Interviewer: The target is a VapC family toxin of a type II toxin-antitoxin system, from an unclassified Limnothrix, possibly just one domain of the protein. Its sequence is: MNRPVLLDTGPLVAVMNRRDQFHSWAQQEMAMLQPPLLTCEAILVEAWFLLGRVPNGRSSLLRFLNQSELRIGIQFAQEKDRLLELMQRYSSVPMSVADACLVRLSEKFPTGVVLTLDSDFLVYRRFDREPIPTIMPPPC

The starting design is a 69-residue minibinder: QEEEDLARFFRILAKFLGGEDMFLLFRSVLKRLRKYRRRSGGDDEEREEIEEMEEELEEAIRRLERALQ

Predicted starting complex, target first:
Amino acid sequence: MNRPVLLDTGPLVAVMNRRDQFHSWAQQEMAMLQPPLLTCEAILVEAWFLLGRVPNGRSSLLRFLNQSELRIGIQFAQEKDRLLELMQRYSSVPMSVADACLVRLSEKFPTGVVLTLDSDFLVYRRFDREPIPTIMPPPC
Amino acid sequence: QEEEDLARFFRILAKFLGGEDMFLLFRSVLKRLRKYRRRSGGDDEEREEIEEMEEELEEAIRRLERALQ
């Protein structure tokens, strides 16, 4: 079984924006993805906002959603109380709803890896204690 | 075209979220934009664009708050 990839906003936006400093890295990582590929609604909202001023950015996002095997792996309404608790715990880092959802996804799919540009995932913990497995671009 | 895509996207979200949940999602996007500003260090154009998006989103949140009162 392939290792689940838990997709964060950063790589999704970077792959669709040629001017993003991580565009090439995101293209390479996204080209290697195999199912299961999971995300949440909050990440799609963030990407939609960030891509609004990228030429064809929102169209690219919609095309990706239609053509990829990306699935929603968490139900916001069912998880809301836990997500708000996580956001409160990490309020000083901080933590968006999308970040909290990825922590929950990592708990639901413990063999999974978070694909992210956000080094705050080095601070967040799953199961209240464990480091979260991540794929990030190298420092240089 | 963009207006139709945006309206469809929000209609889909609205089926699963109440007004209070939309408010939480929009406030969370502000936290994401602040993180993007940290990443954008030396690129003044990118920082300015992000600041404009923050202002637009803050106004959208205020409008949503008024609508929920």
């Amino acid at each position: 079984m392939n290792r689940p990839v838990l997709l964060d906003t950063g790589p999704l936006v970077a792959v669709m924006n040629r001017r993003d400093q991580f565009h090439s890295w995101a293209q390479q990582e996204m080209a290697m993805l195999q199912p299961p590929l999971l995300t949440c609604e909050a990440i799609l909202v963030e990407a939609w906002f960030l891509l609004g001023r990228v030429p064809n950015g929102r169209s690219s996002l919609l095309r990706f959603l239609n053509q990829s095997e990306l699935r929603i792996g968490i139900q916001f309404a069912q998880e809301k109380d836990r997500l708000l608790e996580l956001m409160q715990r990490y309020s000083s880092v901080p933590m968006s709803v999308a970040d909290a959802c990825l922590v929950r996804l990592s708990e639901k799919f413990p063999t999974g890896v978070v694909l992210t540009l956000d080094s705050d995932f080095l601070v967040y913990r799953r199961f209240d204690r464990e480091p979260i497995p991540t794929i990030m671009p190298p420092p240089c | 075209q963009e207006e139709e895509d945006l309206a469809r996207f929000f209609r889909i979200l609205a089926k699963f979220l109440g007004g209070e949940d939309m408010f939480l999602l929009f406030r969370s996007v502000l936290k994401r934009l602040r993180k993007y500003r940290r990443r954008s260090g030396g690129d003044d154009e990118e920082r300015e664009e992000i600041e404009e998006m923050e202002e637009e989103l803050e106004e959208a949140i205020r409008r949503l708050e008024r609508a929920l009162q």

What does the site look like?

Designer: The binder's first two helices cover a hydrophobic surface that includes the target's Val45, Trp48, Phe49, Leu62, Phe76 and Val97, and its third helix reaches Leu50 and Arg53. Alongside lies the target's acidic cluster of Glu46, Asp99, Asp118 and Asp120. Every structure and outcome here, however plausible, is computed rather than measured.

Interviewer: Each variant is compared with the incumbent, the best design so far. What does R32H do?

Designer: Predicted affinity decreases. The binder's Arg32, in the second helix, forms salt bridges with the target's Glu46, Asp99 and Asp118. Histidine is shorter and mostly uncharged, so it probably cannot replace them. The variant has no reliable modelled pose.

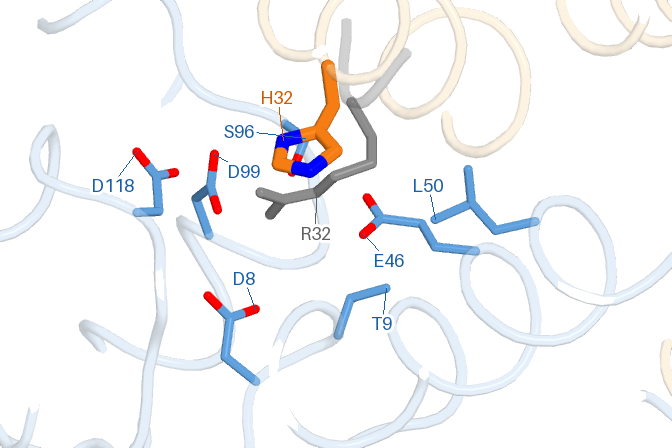
R32H laid onto the earlier pose near the target's Glu46, Asp99 and Asp118, with the old side chain gray, the new one orange and target residues blue. The close-ups each come from a single predicted structure, whose polar contacts are dashed; the description keeps to bonds found in a majority of the models.

Interviewer: What about F9N, V29I and R39E together?

Designer: That variant is inferior by the score, and its placement is uncertain. In the incumbent, Phe9 lies against the target's Leu44, Val45 and Trp48, Val29 meets Val45, Glu46 and Phe49, and Arg39 pairs with the target's Asp20. Lost hydrophobic contact, crowding or charge reversal could each contribute.

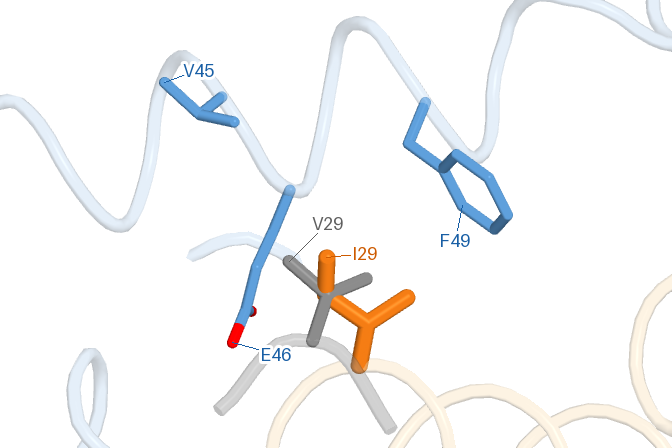
V29I beside the target's Val45, Glu46 and Phe49.

Interviewer: And D5N, in the first helix?

Designer: Predicted affinity is essentially unchanged. The binder's Asp5 rests against the target's Leu62. Asparagine keeps that contact and adds a hydrogen bond to Ser59, with no evident benefit. The negative charge seems dispensable, but the incumbent stays.

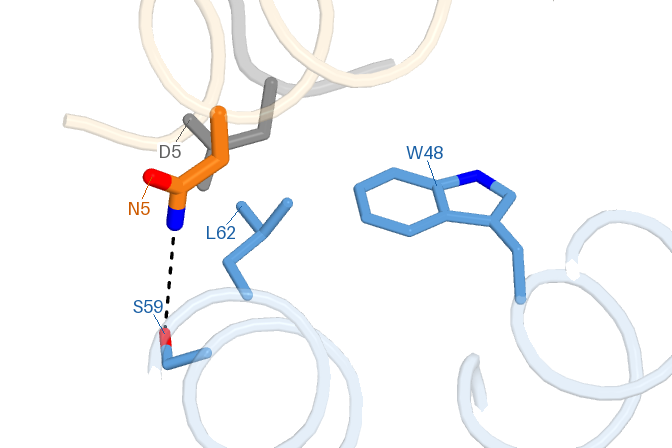
D5N near the target's Trp48, Ser59 and Leu62.

Interviewer: How does K35A fare?

Designer: It lowers predicted affinity. The binder's Lys35 forms salt bridges with the target's Asp99, Asp118 and Asp120, and hydrogen bonds with Tyr124 and the backbone of Pro94. Alanine has neither the reach nor the charge for this, which likely explains why no convincing pose emerges.

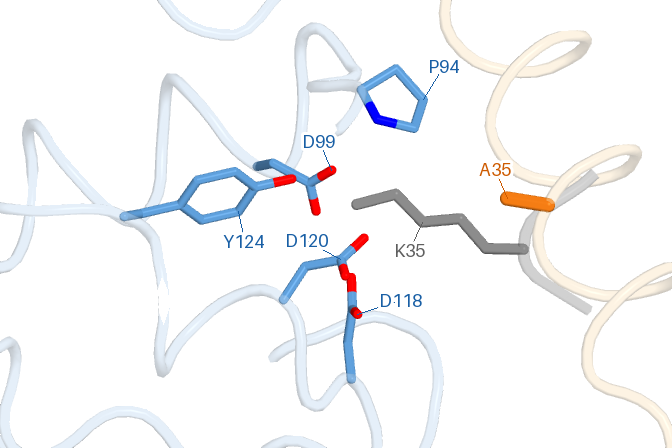
K35A laid onto the earlier pose near the target's Pro94, Asp99, Asp118, Asp120 and Tyr124.

Interviewer: What happens with F9M?

Designer: It ties with the incumbent, more or less, and is not kept. Where Phe9 meets the target's Leu44, Val45 and Trp48, methionine meets Val45 and Phe49. The binder's Leu6 shifts from Trp48 to Phe49, its Asp5 leaves Leu62, and its Ser28 gains a hydrogen bond to the target's Glu46. A flexible hydrophobic side chain apparently serves in place of the ring, with some rearrangement.

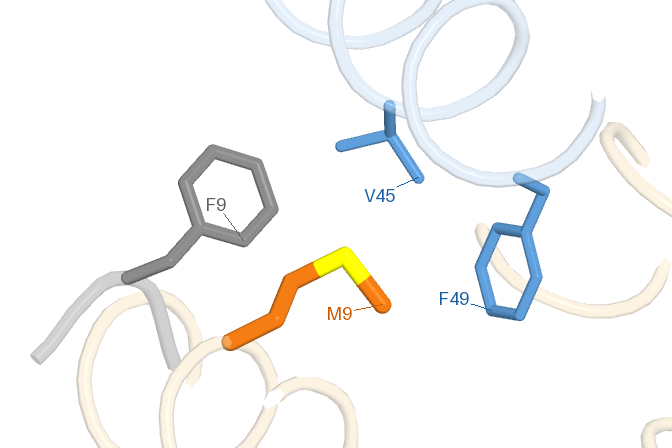
F9M beside the target's Val45 and Phe49, with the old binder laid onto the new pose.

Interviewer: Suppose L6S, F9L and R39Y are combined.

Designer: Predicted affinity falls, and no dependable pose remains. Serine is a poor replacement for the binder's Leu6 against the target's Trp48, leucine offers less surface than Phe9, and tyrosine cannot form Arg39's salt bridge to the target's Asp20. Their separate effects are unknown.

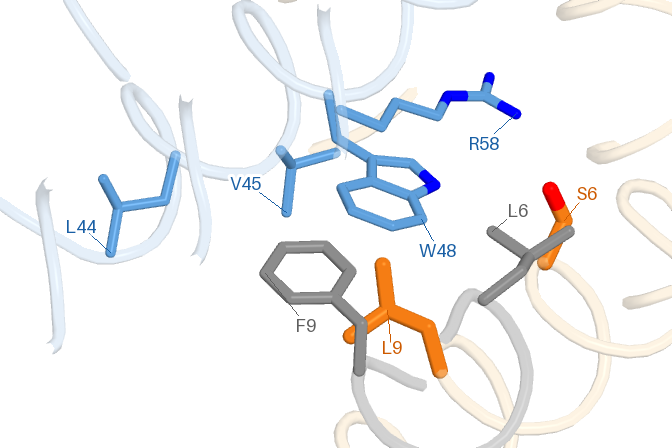
F9L and L6S laid onto the earlier pose near the target's Leu44, Val45, Trp48 and Arg58.

Interviewer: What about E46Y on the binder?

Designer: By the score, it is inferior. The binder's own Glu46, in the third helix, has no persistent contact with the target, and the tyrosine variant cannot be placed reliably. The contacts do not explain this loss.

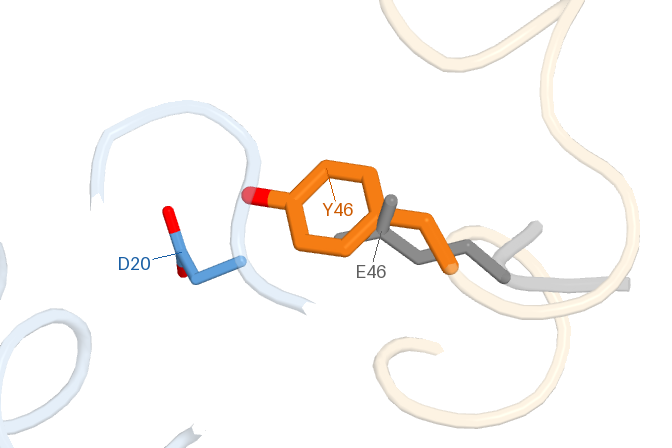
E46Y laid onto the earlier pose near the target's Asp20.

Interviewer: How do D21R, L24R and S28T do together?

Designer: They decrease predicted affinity and leave the pose in doubt. The binder's Asp21 touches the target's Phe76 and pairs with Lys80, which the binder's Leu24 only grazes. Arginines here could repel that lysine. Threonine also adds a branch where the binder's Ser28 hydrogen-bonds to the backbone of the target's Val97, so the cause is unresolved.

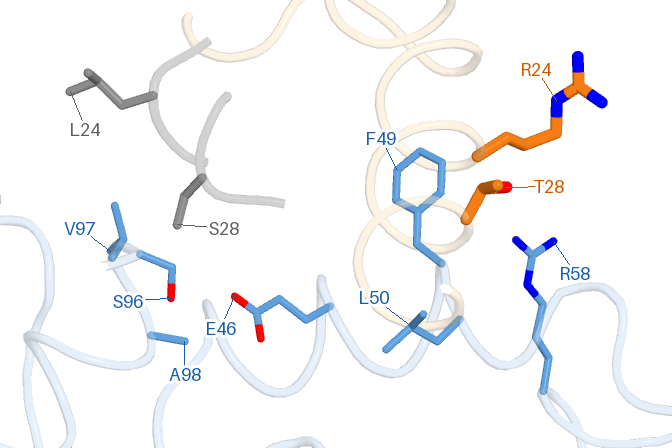
S28T and L24R laid onto the earlier pose, with target residues including Glu46, Ser96, Val97 and Ala98.

Interviewer: And D21K with F26Y and Y36F?

Designer: This variant is inferior by the score, with no trustworthy pose. Lysine gives up the salt bridge from the binder's Asp21 to the target's Lys80. The other substitutions add a hydroxyl to Phe26, against the target's Phe49, and remove one from Tyr36, against Leu50. Charge reversal is a plausible cause, though it is not tested alone.

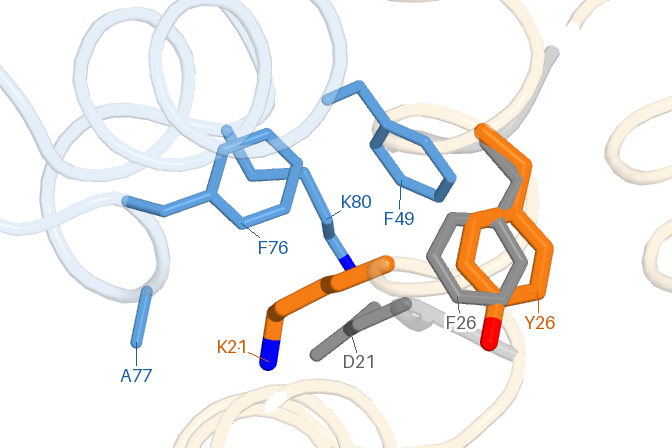
D21K and F26Y near the target's Phe49, Phe76, Ala77 and Lys80.

Interviewer: What comes of L25S, S28T and E49Q?

Designer: Predicted affinity decreases sharply. In the incumbent, Leu25 nestles against the target's Ala42 and Val97, Ser28 also meets Val97, and Glu49 lies against the target's Arg53. Serine in place of leucine could leave a hydrophobic gap, but with simultaneous changes and no settled pose, that is only an inference.

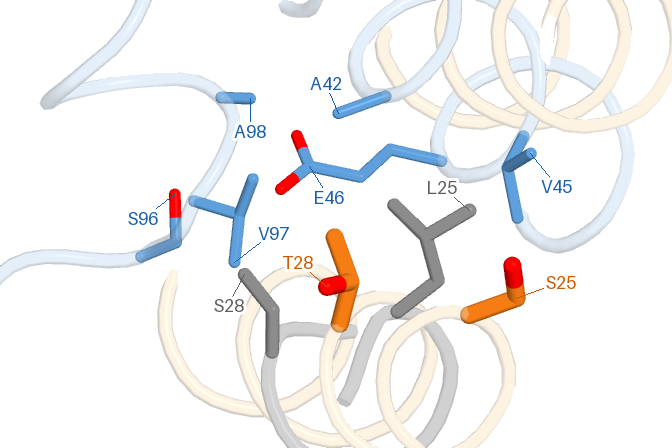
L25S and S28T laid onto the earlier pose near the target's Ala42, Val45 and Val97.

Interviewer: What does L6M do by itself?

Designer: The score hardly moves, so the incumbent stands. The binder's Leu6 sits against the target's Trp48, whereas methionine only brushes Trp48 and Arg58. Close packing at this position seems not to be essential.

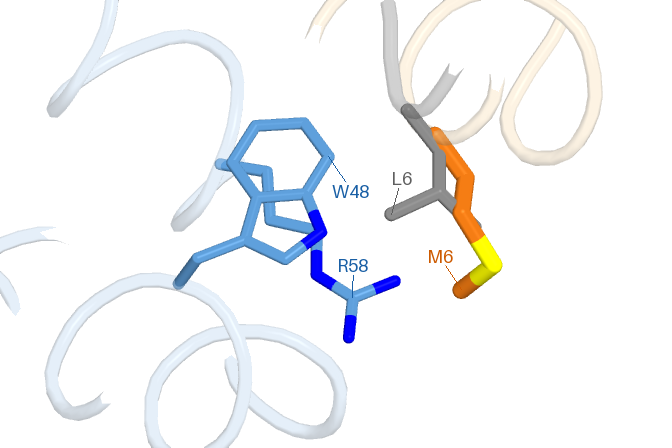
L6M near the target's Trp48 and Arg58.

Interviewer: Take F9E, L25H and S28D.

Designer: Predicted affinity goes down, and the pose is unreliable. Glutamate brings a charge to where the binder's Phe9 meets the target's Leu44, Val45 and Trp48. Histidine puts a polar ring where Leu25 meets Ala42 and Val97. Either could disrupt hydrophobic packing, so this says little about aspartate replacing Ser28 beside the target's Val97.

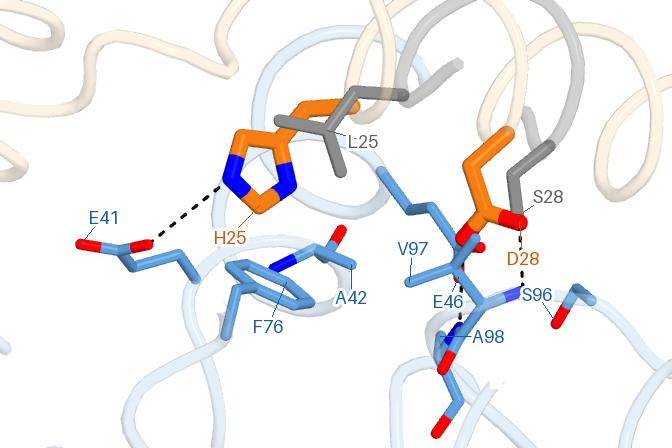
S28D and L25H among the target's Glu41, Ala42, Glu46, Phe76 and Val97.

Interviewer: How about D21V, V29F and M53K?

Designer: The combination is inferior by the score and has no clear placement. Valine removes the binder's salt bridge to the target's Lys80. Phenylalanine may be too large for Val29's space among the target's Val45, Glu46 and Phe49. Lysine brings positive charge to where the binder's Met53 meets the target's Leu50 and Arg53. Any of these could matter.

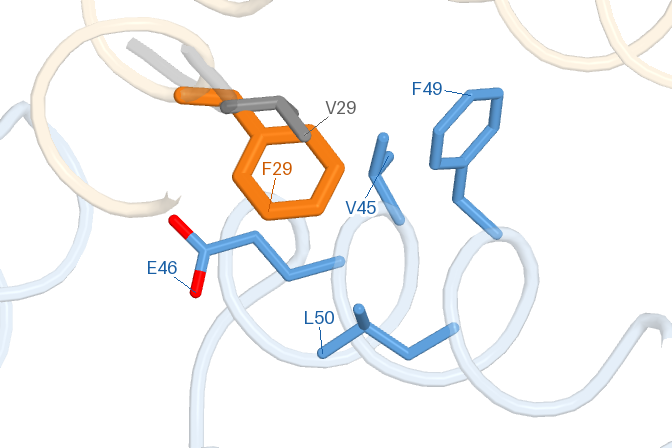
V29F beside the target's Val45, Glu46, Phe49 and Leu50.

Interviewer: And M53W alone?

Designer: Predicted affinity decreases. The binder's Met53 fits against the target's Leu50 and Arg53, while the tryptophan variant yields no credible pose. A large, rigid ring may not fit between the third helix and the target.

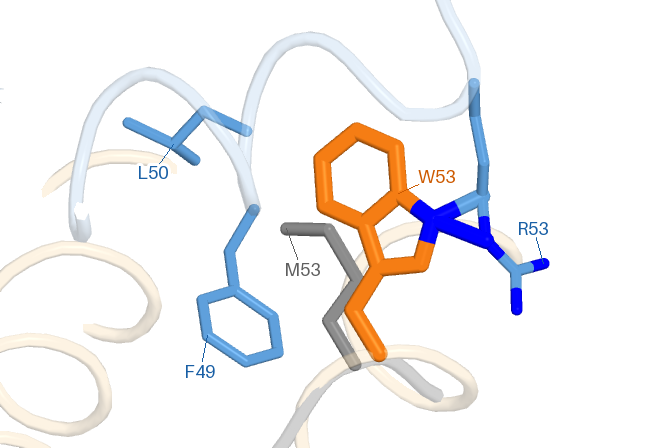
M53W near the target's Phe49, Leu50 and Arg53.

Interviewer: What about D5L, E49N and M53A?

Designer: Predicted affinity increases greatly, and this variant becomes the incumbent. The binder's Leu5 lies against the target's Ser59 as well as Leu62, a hydrophobic neighbour that should suit it better than aspartate. Asn49 keeps the contact with the target's Arg53 and adds a hydrogen bond to the backbone of Leu50. Ala53 touches the target's Phe49 and Leu50, where methionine touches Leu50 and Arg53, perhaps letting the helix settle closer.

Elsewhere, the binder's Arg8, Phe16 and Arg32 gain contacts with the target's Leu62, Ile72 and Ser96 respectively, while its Val29 loses Phe49. No single substitution can take the credit.

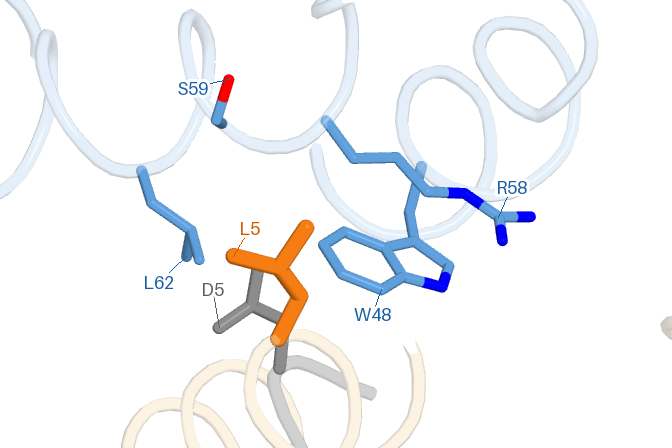
D5L near the target's Trp48, Arg58, Ser59 and Leu62.

Interviewer: On that incumbent, what do N49M, I50Q and A53S do?

Designer: The variant is far inferior by the score. Methionine still touches the target's Arg53 but lacks Asn49's hydrogen bond to the Leu50 backbone. Glutamine loses the faint contact between the binder's Ile50 and the target's Leu50. Serine trades Ala53's packing against Phe49 and Leu50 for a hydrogen bond to the Phe49 backbone. The binder's Arg32 gains a salt bridge to Asp118, but the new polar contacts apparently do not make up for what is lost.

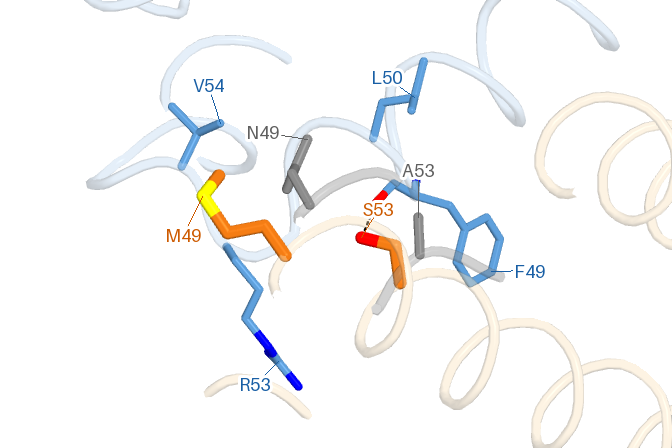
N49M and A53S near the target's Phe49, Leu50, Arg53 and Val54.

Interviewer: And S28D alone?

Designer: It is superior by the score and becomes the incumbent. In the preceding design, the binder's Ser28 simply rests against the target's Val97. Aspartate contacts both Ser96 and Val97 and hydrogen-bonds to the Val97 backbone, plausibly because its carboxylate is a good partner for a backbone amide. The binder's Leu33 also gains contact with the target's Glu46, and its Tyr36 a hydrogen bond to Asp118. This suggests that the earlier loss with S28D came from F9E or L25H, although the background differs too.

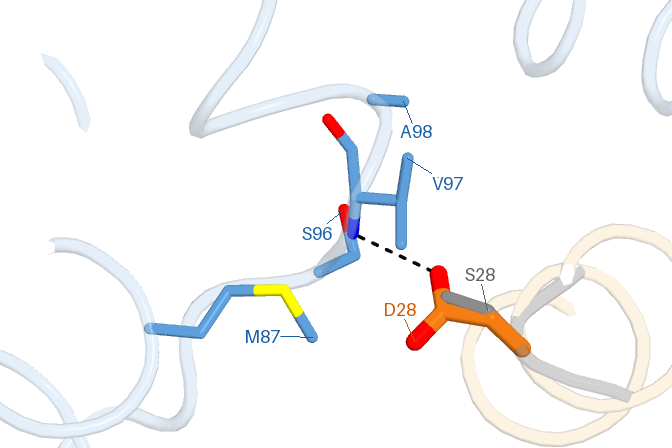
S28D near the target's Met87, Ser96, Val97 and Ala98.

Interviewer: Which design is best overall?

Designer: The one carrying D5L, S28D, E49N and M53A. It is far superior to the start by the score, and its interface is predicted with confidence. Its sequence is: QEEELLARFFRILAKFLGGEDMFLLFRDVLKRLRKYRRRSGGDDEERENIEEAEEELEEAIRRLERALQ

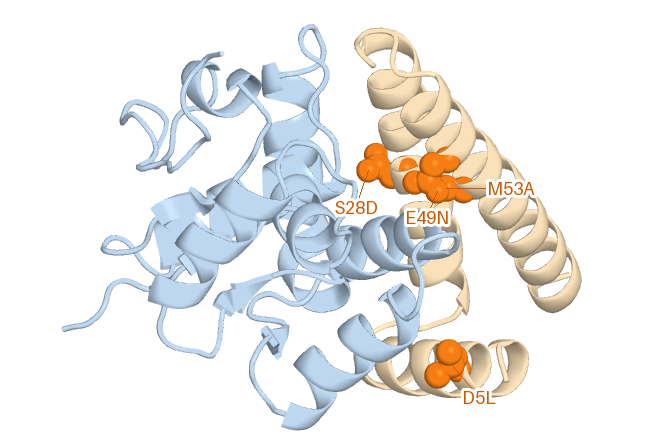
The final complex, with the target pale blue, the binder pale orange and the side chains that differ from the start as orange spheres.

Interviewer: What does this target want from a binder?

Designer: The predictions favor long, positive side chains at binder positions 32 and 35, facing the target's acidic cluster, with Arg39 joining them in the final model. They favor hydrophobic residues at 9, 25, 26 and 29, over the surface around the target's Val45, with methionine tolerated at 9 and at nearby 6. Aspartate is favored at 28, against the target's Val97 backbone, and looks worth keeping at 21, opposite Lys80. Leu5 beside the target's Leu62, Asn49 at the Leu50 backbone and a small Ala53 against Phe49 are favored as a set.

The predictions argue against histidine at binder position 32, alanine at 35, tyrosine at 46 and tryptophan at 53. Less certainly, since the evidence comes from combined substitutions, they disfavor polar residues at 9 and 25, positive charge at 21 and extra bulk at 29.